# Fitting a minibinder to a tetratricopeptide repeat protein

The site on this tetratricopeptide repeat protein from Halomonas posed a problem of mixed chemistry. Its helices displayed nonpolar side chains among lysines and other polar groups, so a binder had to cover greasy surface without stranding hydrogen-bonding groups away from water. All structures and outcomes here were computed rather than measured.

Target sequence: MEKDLVIRAHAAFNEGDYIAAKKLYQKAAKLYGETLFSVNVVLCDKYLQVASGKEKSTINSLIESAEVKKLHEQMRDMQRQLREKDANINERFKELAILTRILEEKDNTVSA

Starting binder, 89 residues: SVEEEIEELAKEFLETQKKIAKIMEKEDVDEEELKEIVELHDEQLELLDEIAEKLKEIDSGVLPDLYEEMIEVMEPVWAFIEFIKEELQ

In silico complex, binder last:
């Protein structure tokens, strides 16, 4: 199986480009078997219905819940990463401020 | 023959895929149909395990991580069905 096409389809799906993902899954289905990716195509269509605001079915409600849960987990991970990066940045700014004061004091001492 | 058994298991896997797609296409899928999707998904995992065992019998050179390769291929669909399974518990 040529995995490049399938990898691209998954990437498009995970990025929320369900139109592109559907087209890629349909190409994969023609190359590797119409039935193998049939559920992927249906799922793309359901995600497009949710994106368009047509949400009066059980499957669409589950899709919304799954996306909200995924977004919450991603936000928690990003917030943790941002707090770690902020701490590192602040520590480096403190180090630079100390070095700047030392260099300024040396310049003032030499001038005096 | 073992090859014929593998072909029959693969046909069953694909027929199960058709059943899942047909249910998911419906405008309104109720809780009983969601449970059926989860059951069909569990059947597919069992079929994949059986196929992997039979491929080992014929020394086909198939890697022992067939299950992980199949998860990679099916990723968004099986991740969604596993989410359904958790929500129904």
């Amino acid at each position: 199986m040529e995995k490049d096409l399938v990898i691209r389809a998954h990437a498009a799906f995970n990025e929320g480009d369900y139109i592109a993902a559907k087209k890629l899954y349909q190409k994969a289905a023609k190359l590797y078997g119409e039935t193998l990716f049939s559920v992927n195509v249906v799922l793309c269509d359901k995600y497009l219905q949710v994106a368009s605001g047509k949400e009066k079915s059980t499957i669409n409600s589950l899709i919304e819940s799954a996306e909200v849960k995924k977004l919450h987990e991603q936000m928690r991970d990003m917030q943790r990463q941002l707090r770690e990066k902020d701490a590192n940045i602040n520590e480096r700014f403190k180090e630079l401020a100390i070095l700047t004061r030392i260099l300024e004091e040396k310049d003032n001492t030499v001038s005096a | 023959s073992v090859e014929e058994e593998i072909e029959e298991l693969a046909k069953e896997f694909l027929e199960t895929q058709k059943k899942i797609a047909k249910i998911m296409e419906k405008e309104d899928v109720d809780e009983e149909e969601l449970k059926e999707i989860v059951e069909l998904h569990d059947e597919q995992l069992e079929l994949l395990d059986e196929i992997a065992e039979k491929l080992k019998e014929i020394d086909s050179g198939v890697l022992p991580d067939l299950y992980e390769e199949m998860i990679e291929v099916m990723e968004p669909v099986w991740a969604f069905i596993e989410f359904i399974k958790e929500e129904l518990q």

The binder's first helix lay along target residues T35 to K46, while its third helix reached from target H10 to target K69. Each step mutated the running best, initially the starting design. Residues below belong to the binder unless assigned to the target.

## The third helix near the target's N-terminus

In the first step, E72->Q was predicted to keep binding about steady. Both glutamate and glutamine hydrogen-bonded to target H10 through their backbone, which probably explained why removing the charge mattered little. The starting design remained the running best.

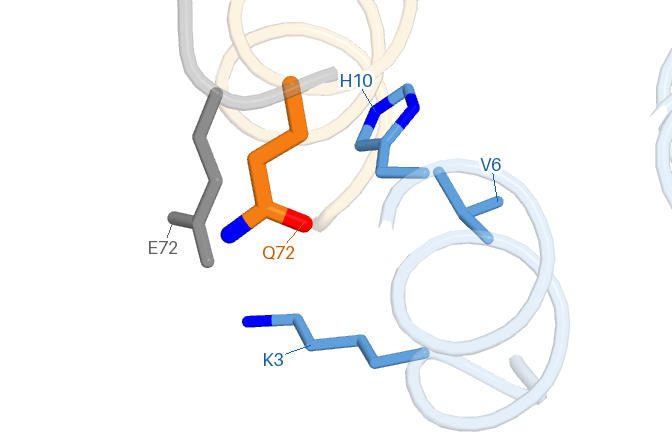
E72->Q near target K3, V6 and H10, with the old side chain gray, the new one orange and target residues blue. Each close-up shows one of several predicted models, with close polar atoms joined by dashes; only those that persist from model to model count as bonds in the text.

The E69->K variant was compared with the running best, and its predicted binding was judged equivalent. Glutamate had only grazed target K3, whereas lysine formed a salt bridge with target D4. Elsewhere, the M24 backbone lost its hydrogen bond to target K46. The changes may have offset each other, and the mutation was not kept.

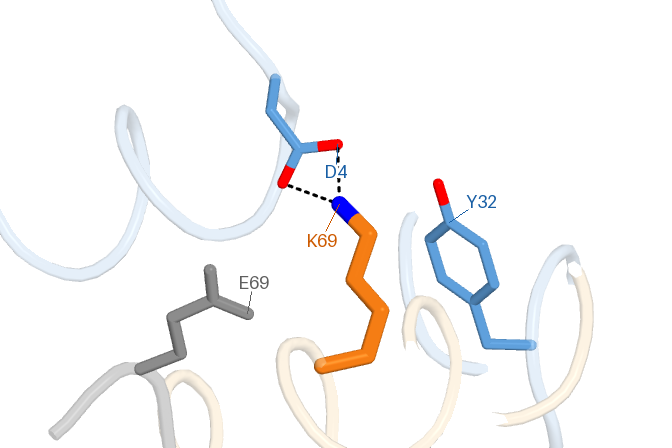
E69->K with target D4 and Y32, the old binder laid onto the new pose.

In the model, V73->S appeared to leave the binder better at binding the target. Valine had rested against target F37. Serine touched both L36 and F37 of the target, and its backbone hydrogen-bonded to target N40. Since that bond did not use the hydroxyl, the benefit may have come from a smaller side chain letting the helix settle closer. This variant became the running best.

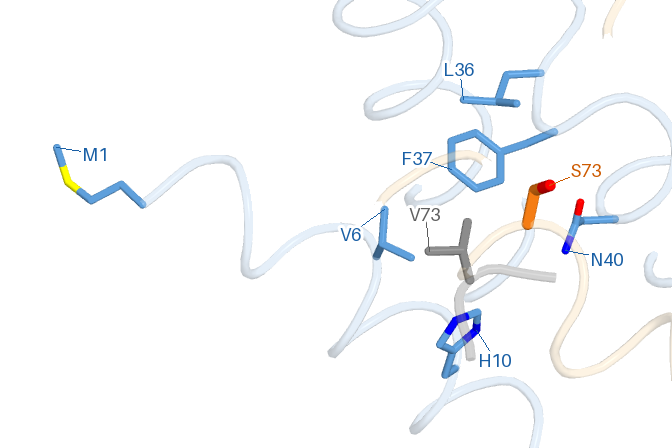
V73->S among target H10, L36, F37 and N40.

## The nonpolar patch around target L62

Once F80->Y and F83->Y were made together, the binder was expected to grip the target far more loosely than the running best did. The pose shifted. On the third helix, position 80 lost target L43, position 83 exchanged target A66 and K69 for target E67 and V68, and the salt bridge from E86 to target K69 disappeared. This step could not separate the effects of the two added hydroxyls, and neither was kept.

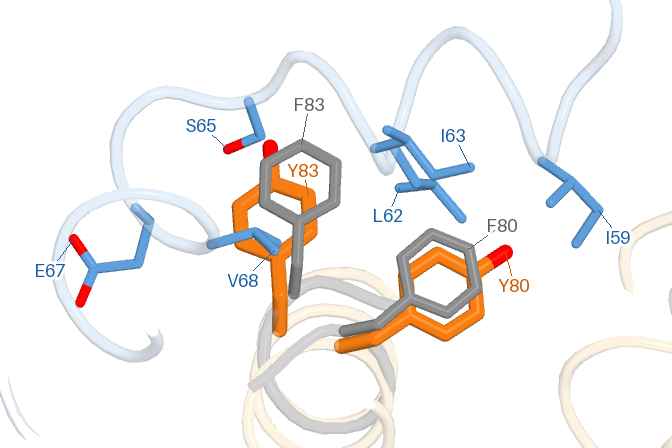
F80->Y and F83->Y with target I59, L62, I63, S65, E67 and V68, the old binder laid onto the new pose.

With F80->Y introduced alone, the computed affinity fell sharply. Phenylalanine had nestled among target L43, I59, L62 and I63. With tyrosine the pose again moved, and both position 80 and L34 lost target L62. A hydroxyl is costly to bury among side chains that cannot hydrogen-bond to it, which was the likely trouble here. The mutation was dropped.

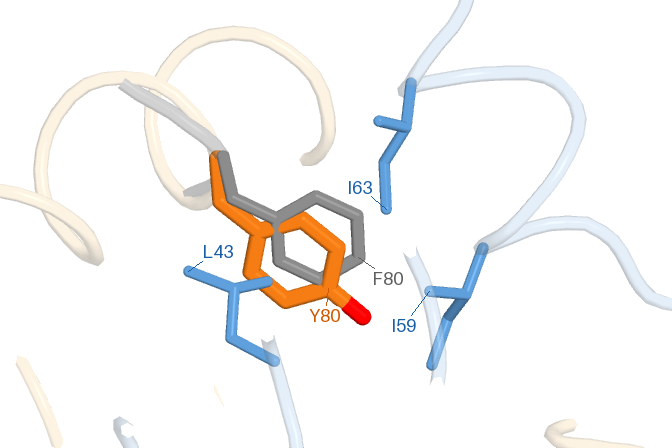
F80->Y with target L43, I59 and I63, the old binder laid onto the new pose.

Relative to the running best, F80->L made the design a better predicted binder. Leucine itself reached only target L62 and I63, but V77 now met target L43 and I84 met target L62. The backbone of loop residue E27 also gained a hydrogen bond to target T58. A smaller nonpolar residue apparently let its neighbours fit more closely, and L80 was carried forward with S73.

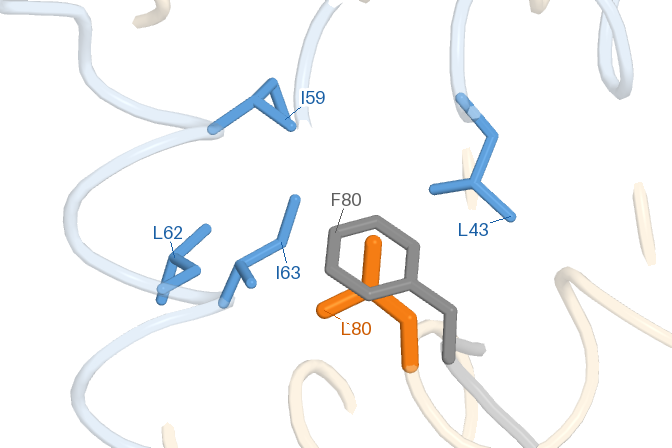
F80->L beside target L43, I59, L62 and I63.

Here M24->N with L80->M greatly lowered predicted binding. M24, on the first helix, had covered target V42, L43 and I59, while L80 had covered target L62 and I63. The variant could not be placed reliably, so its contacts were unknown. A short, polar asparagine seemed ill suited to that surface, but either mutation could have been responsible. Both were discarded.

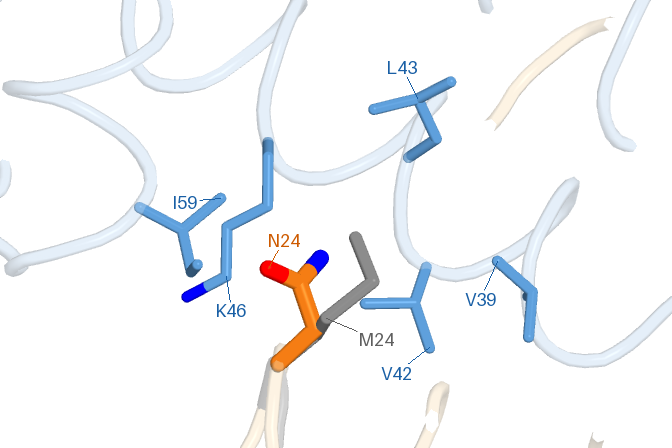
M24->N with target V39, V42, L43, K46 and I59, the variant laid onto the earlier design's pose.

## Around target L36 and the charged margins

The S73->H variant was set against the running best, and its modelled binding was judged far worse. Histidine kept contact with target F37 and hydrogen-bonded to the backbone of target L36, but the backbone bond to target N40 was lost. Taken with valine, this suggested that position 73 had little room for bulk, even when the larger residue offered a new bond. Serine stayed.

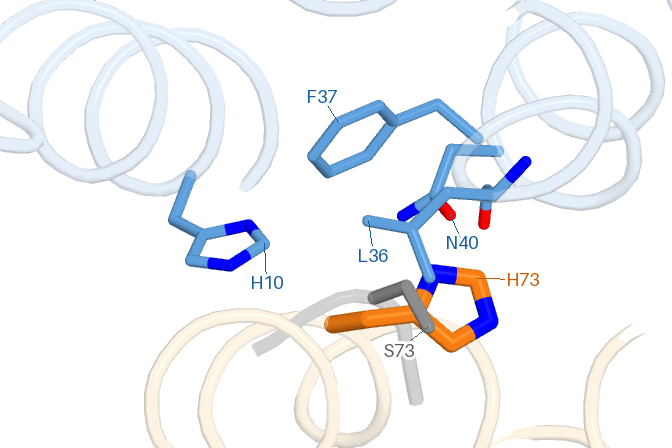
S73->H among target H10, L36, F37 and N40.

In the model, E72->R with E86->K appeared to leave the binder no better or worse. Arginine retained target V6 and the backbone bond to target H10, lost the side-chain bond to that histidine, and reached target I7. Farther along the third helix, position 86 switched its salt bridge from target K69 to target E67. Finding other partners may have cushioned these charge reversals. Neither was adopted.

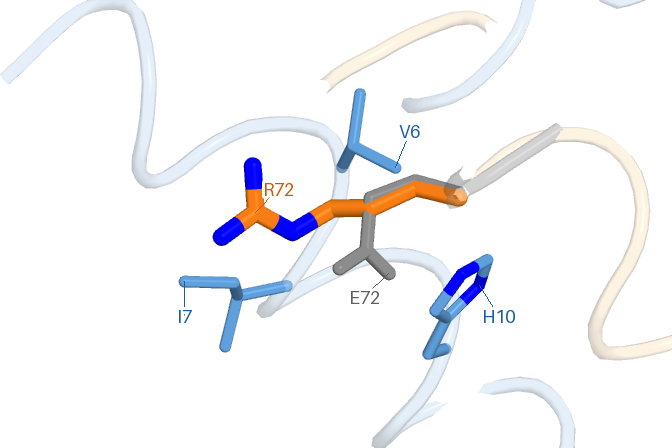
E72->R with target V6, I7 and H10, the old binder laid onto the new pose.

Once F13->Y was made in the binder's first helix, the predicted grip was looser than that of the running best. Either ring leaned on target L36, although a distant bond from the E27 backbone to target T58 was lost. The local contacts did not explain the decline, and phenylalanine was retained.

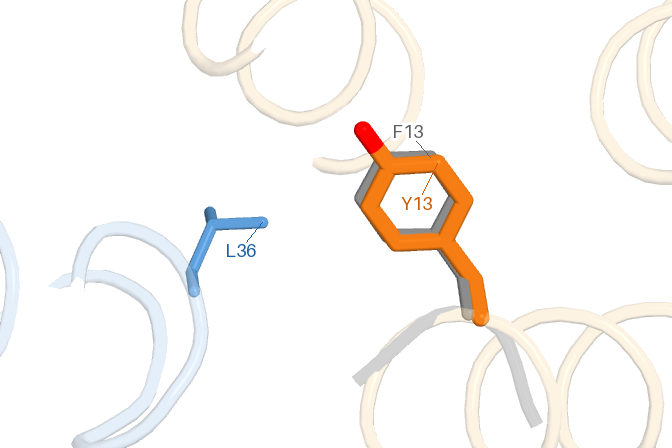
The binder's F13->Y beside target L36.

## The loop facing target T58

With V29->Y introduced, the modelled affinity fell steeply. Valine, in the loop after the first helix, had sat against target T58. Tyrosine preserved its backbone bond to that threonine, touched target I59 and hydrogen-bonded to target K46, but the E27 backbone lost its bonds to target T58. The large ring probably disturbed the loop's fit, and the mutation was set aside.

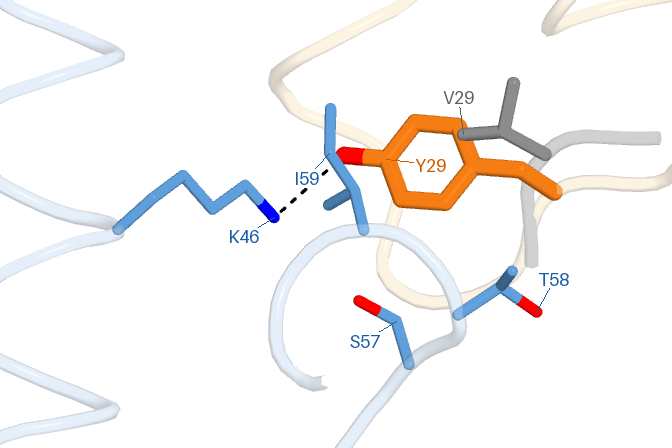
V29->Y near target K46, S57, T58 and I59.

Relative to the running best, V29->M with P76->E made the design a far poorer predicted binder. No dependable arrangement of the complex emerged. Previously, V29 had touched target T58, and P76, in the third helix, had lain against the rings of target H10 and F13. A charge facing those rings, a longer loop side chain, or both might have spoiled the fit. Neither mutation went forward.

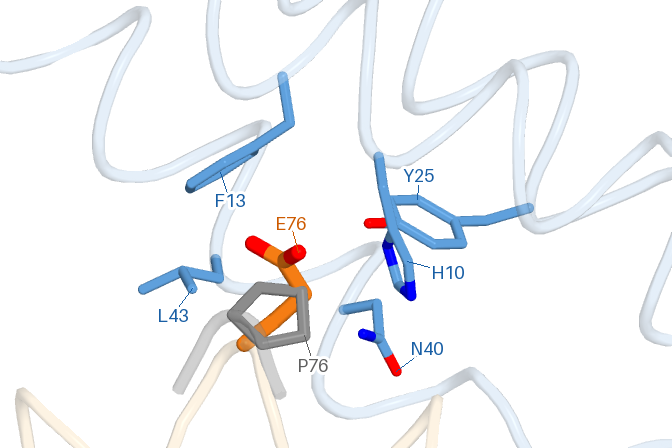
P76->E with target H10, F13, Y25, N40 and L43, the variant laid onto the earlier design's pose.

## The helical faces opposite target A66 and V42

Here F83->Y, on its own, kept predicted binding roughly steady. Tyrosine gave up target L62 but stayed against target S65, A66 and K69, a partly polar setting that could plausibly accommodate a hydroxyl. This was consistent with position 80 having driven the earlier loss with paired tyrosines. The running best kept F83.

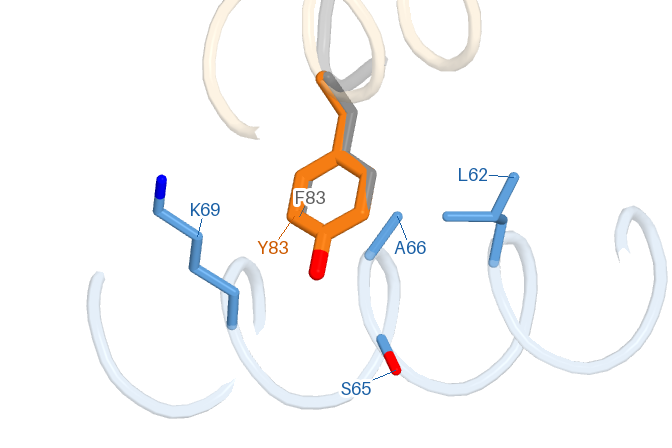
F83->Y against target L62, S65, A66 and K69.

The variant carrying E27->H and F83->I was compared with the running best, and its computed binding was judged about the same. Histidine added contact with target S57 and preserved the bonds to target T58, which used the binder's backbone. Isoleucine held target L62 and A66 but no longer reached target S65 or K69. A ring at 83 thus seemed dispensable, at least in this pairing. Neither change was retained.

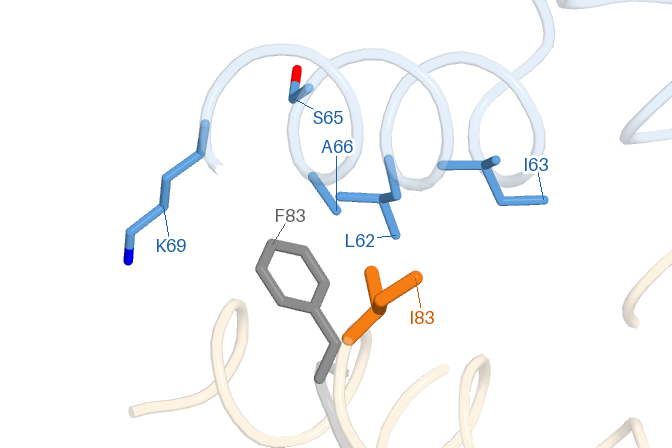
F83->I near target L62, I63, S65, A66 and K69.

In the model, E25->K with A79->P appeared to leave the binder better at binding the target. Position 25, on the first helix, touched target V42 before and after, and position 79, on the third, had no consistent target contact in either form. The contacts therefore did not explain the gain. Altered charge or a proline-induced change in helix shape might have contributed, but neither mutation was tested alone. Both entered the running best.

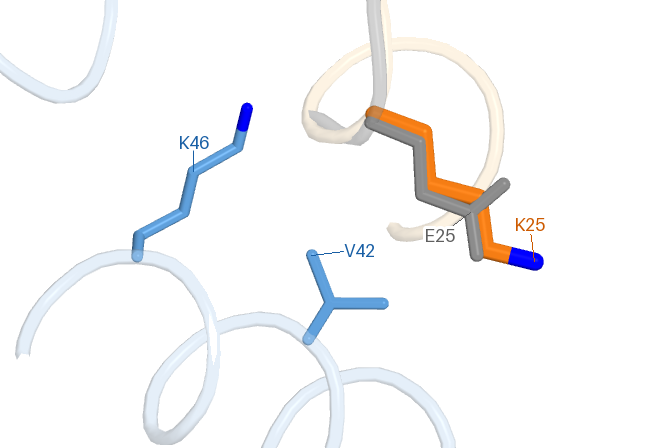
E25->K beside target V42 and K46.

Once E69->W and V77->Y were made, the binder was expected to hold the target much more loosely. Tryptophan met target Y32, as glutamate had. Tyrosine kept target V39 but lost target L43, while nearby E72 lost target V6 and its side-chain bond to target H10. Added bulk may have unsettled the third helix, though the effect could not be assigned to either mutation. The pair was dropped.

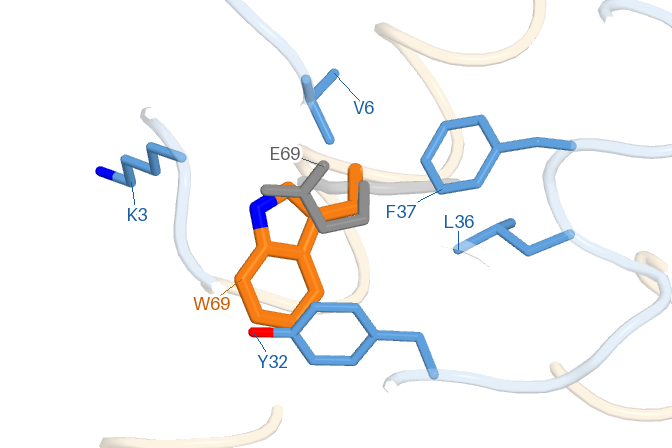
E69->W among target K3, V6, Y32, L36 and F37.

With F83->E introduced, the predicted affinity fell a long way. Glutamate touched the same target residues as phenylalanine and even added a salt bridge to target K69, yet V77 lost target V39 and L43. Since uncharged replacements had been tolerated, the likely cost was placing a carboxylate against target L62 and A66. Phenylalanine remained.

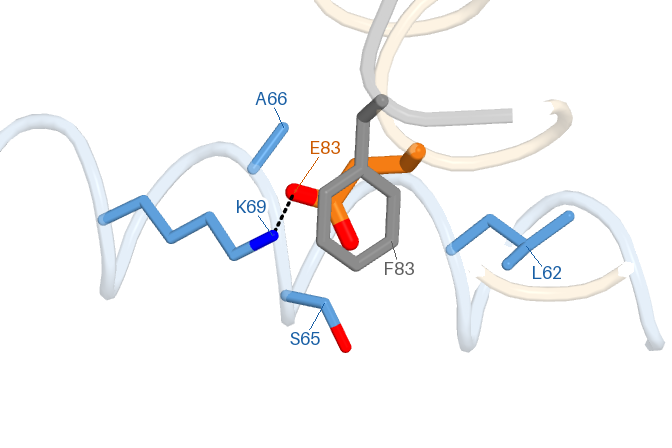
F83->E against target L62, S65, A66 and K69.

## The whole interface

The best design overall carried E25->K, V73->S, A79->P and F80->L. It was predicted to bind far better than the starting design, and its interface was modelled with confidence.

Final binder: SVEEEIEELAKEFLETQKKIAKIMKKEDVDEEELKEIVELHDEQLELLDEIAEKLKEIDSGVLPDLYEEMIESMEPVWPLIEFIKEELQ

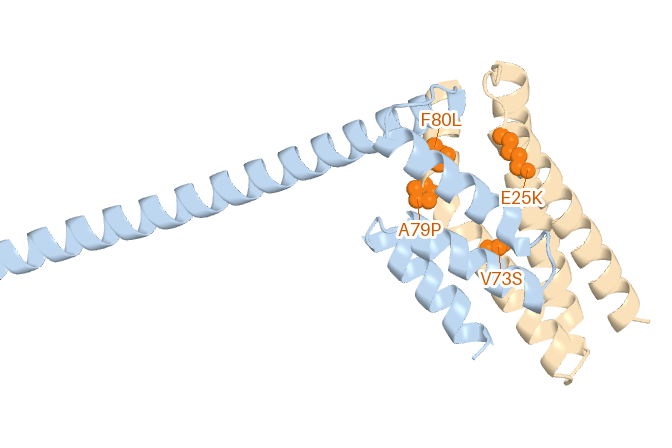
The final complex, with the target pale blue, the binder pale orange and side chains that differ from the start as orange spheres.

The predictions favored a closely fitted, largely nonpolar face supported by backbone hydrogen bonds. On the binder's first helix, F13, L14, I20, A21 and M24 covered the target from L36 to L43, while Q17 bonded to the backbone of target L36. The loop held target T58 through the backbones of residues 27 and 29, with compact valine preferred to tyrosine at 29.

On the third helix, the predictions favored small serine at 73, leucine at 80, and an uncharged side chain with ample nonpolar surface at 83. P76 and V77 lay centrally and seemed worth preserving, as did M24, although each was changed only in a pair. K25 and P79 were favored together, for reasons unresolved.

The changes to avoid, according to the model, were tyrosine at binder positions 13 and 80, bulky rings at 29 and 73, and a negative charge at 83. Charges at 69, 72 and 86 appeared negotiable, and no variant with a new salt bridge improved predicted binding.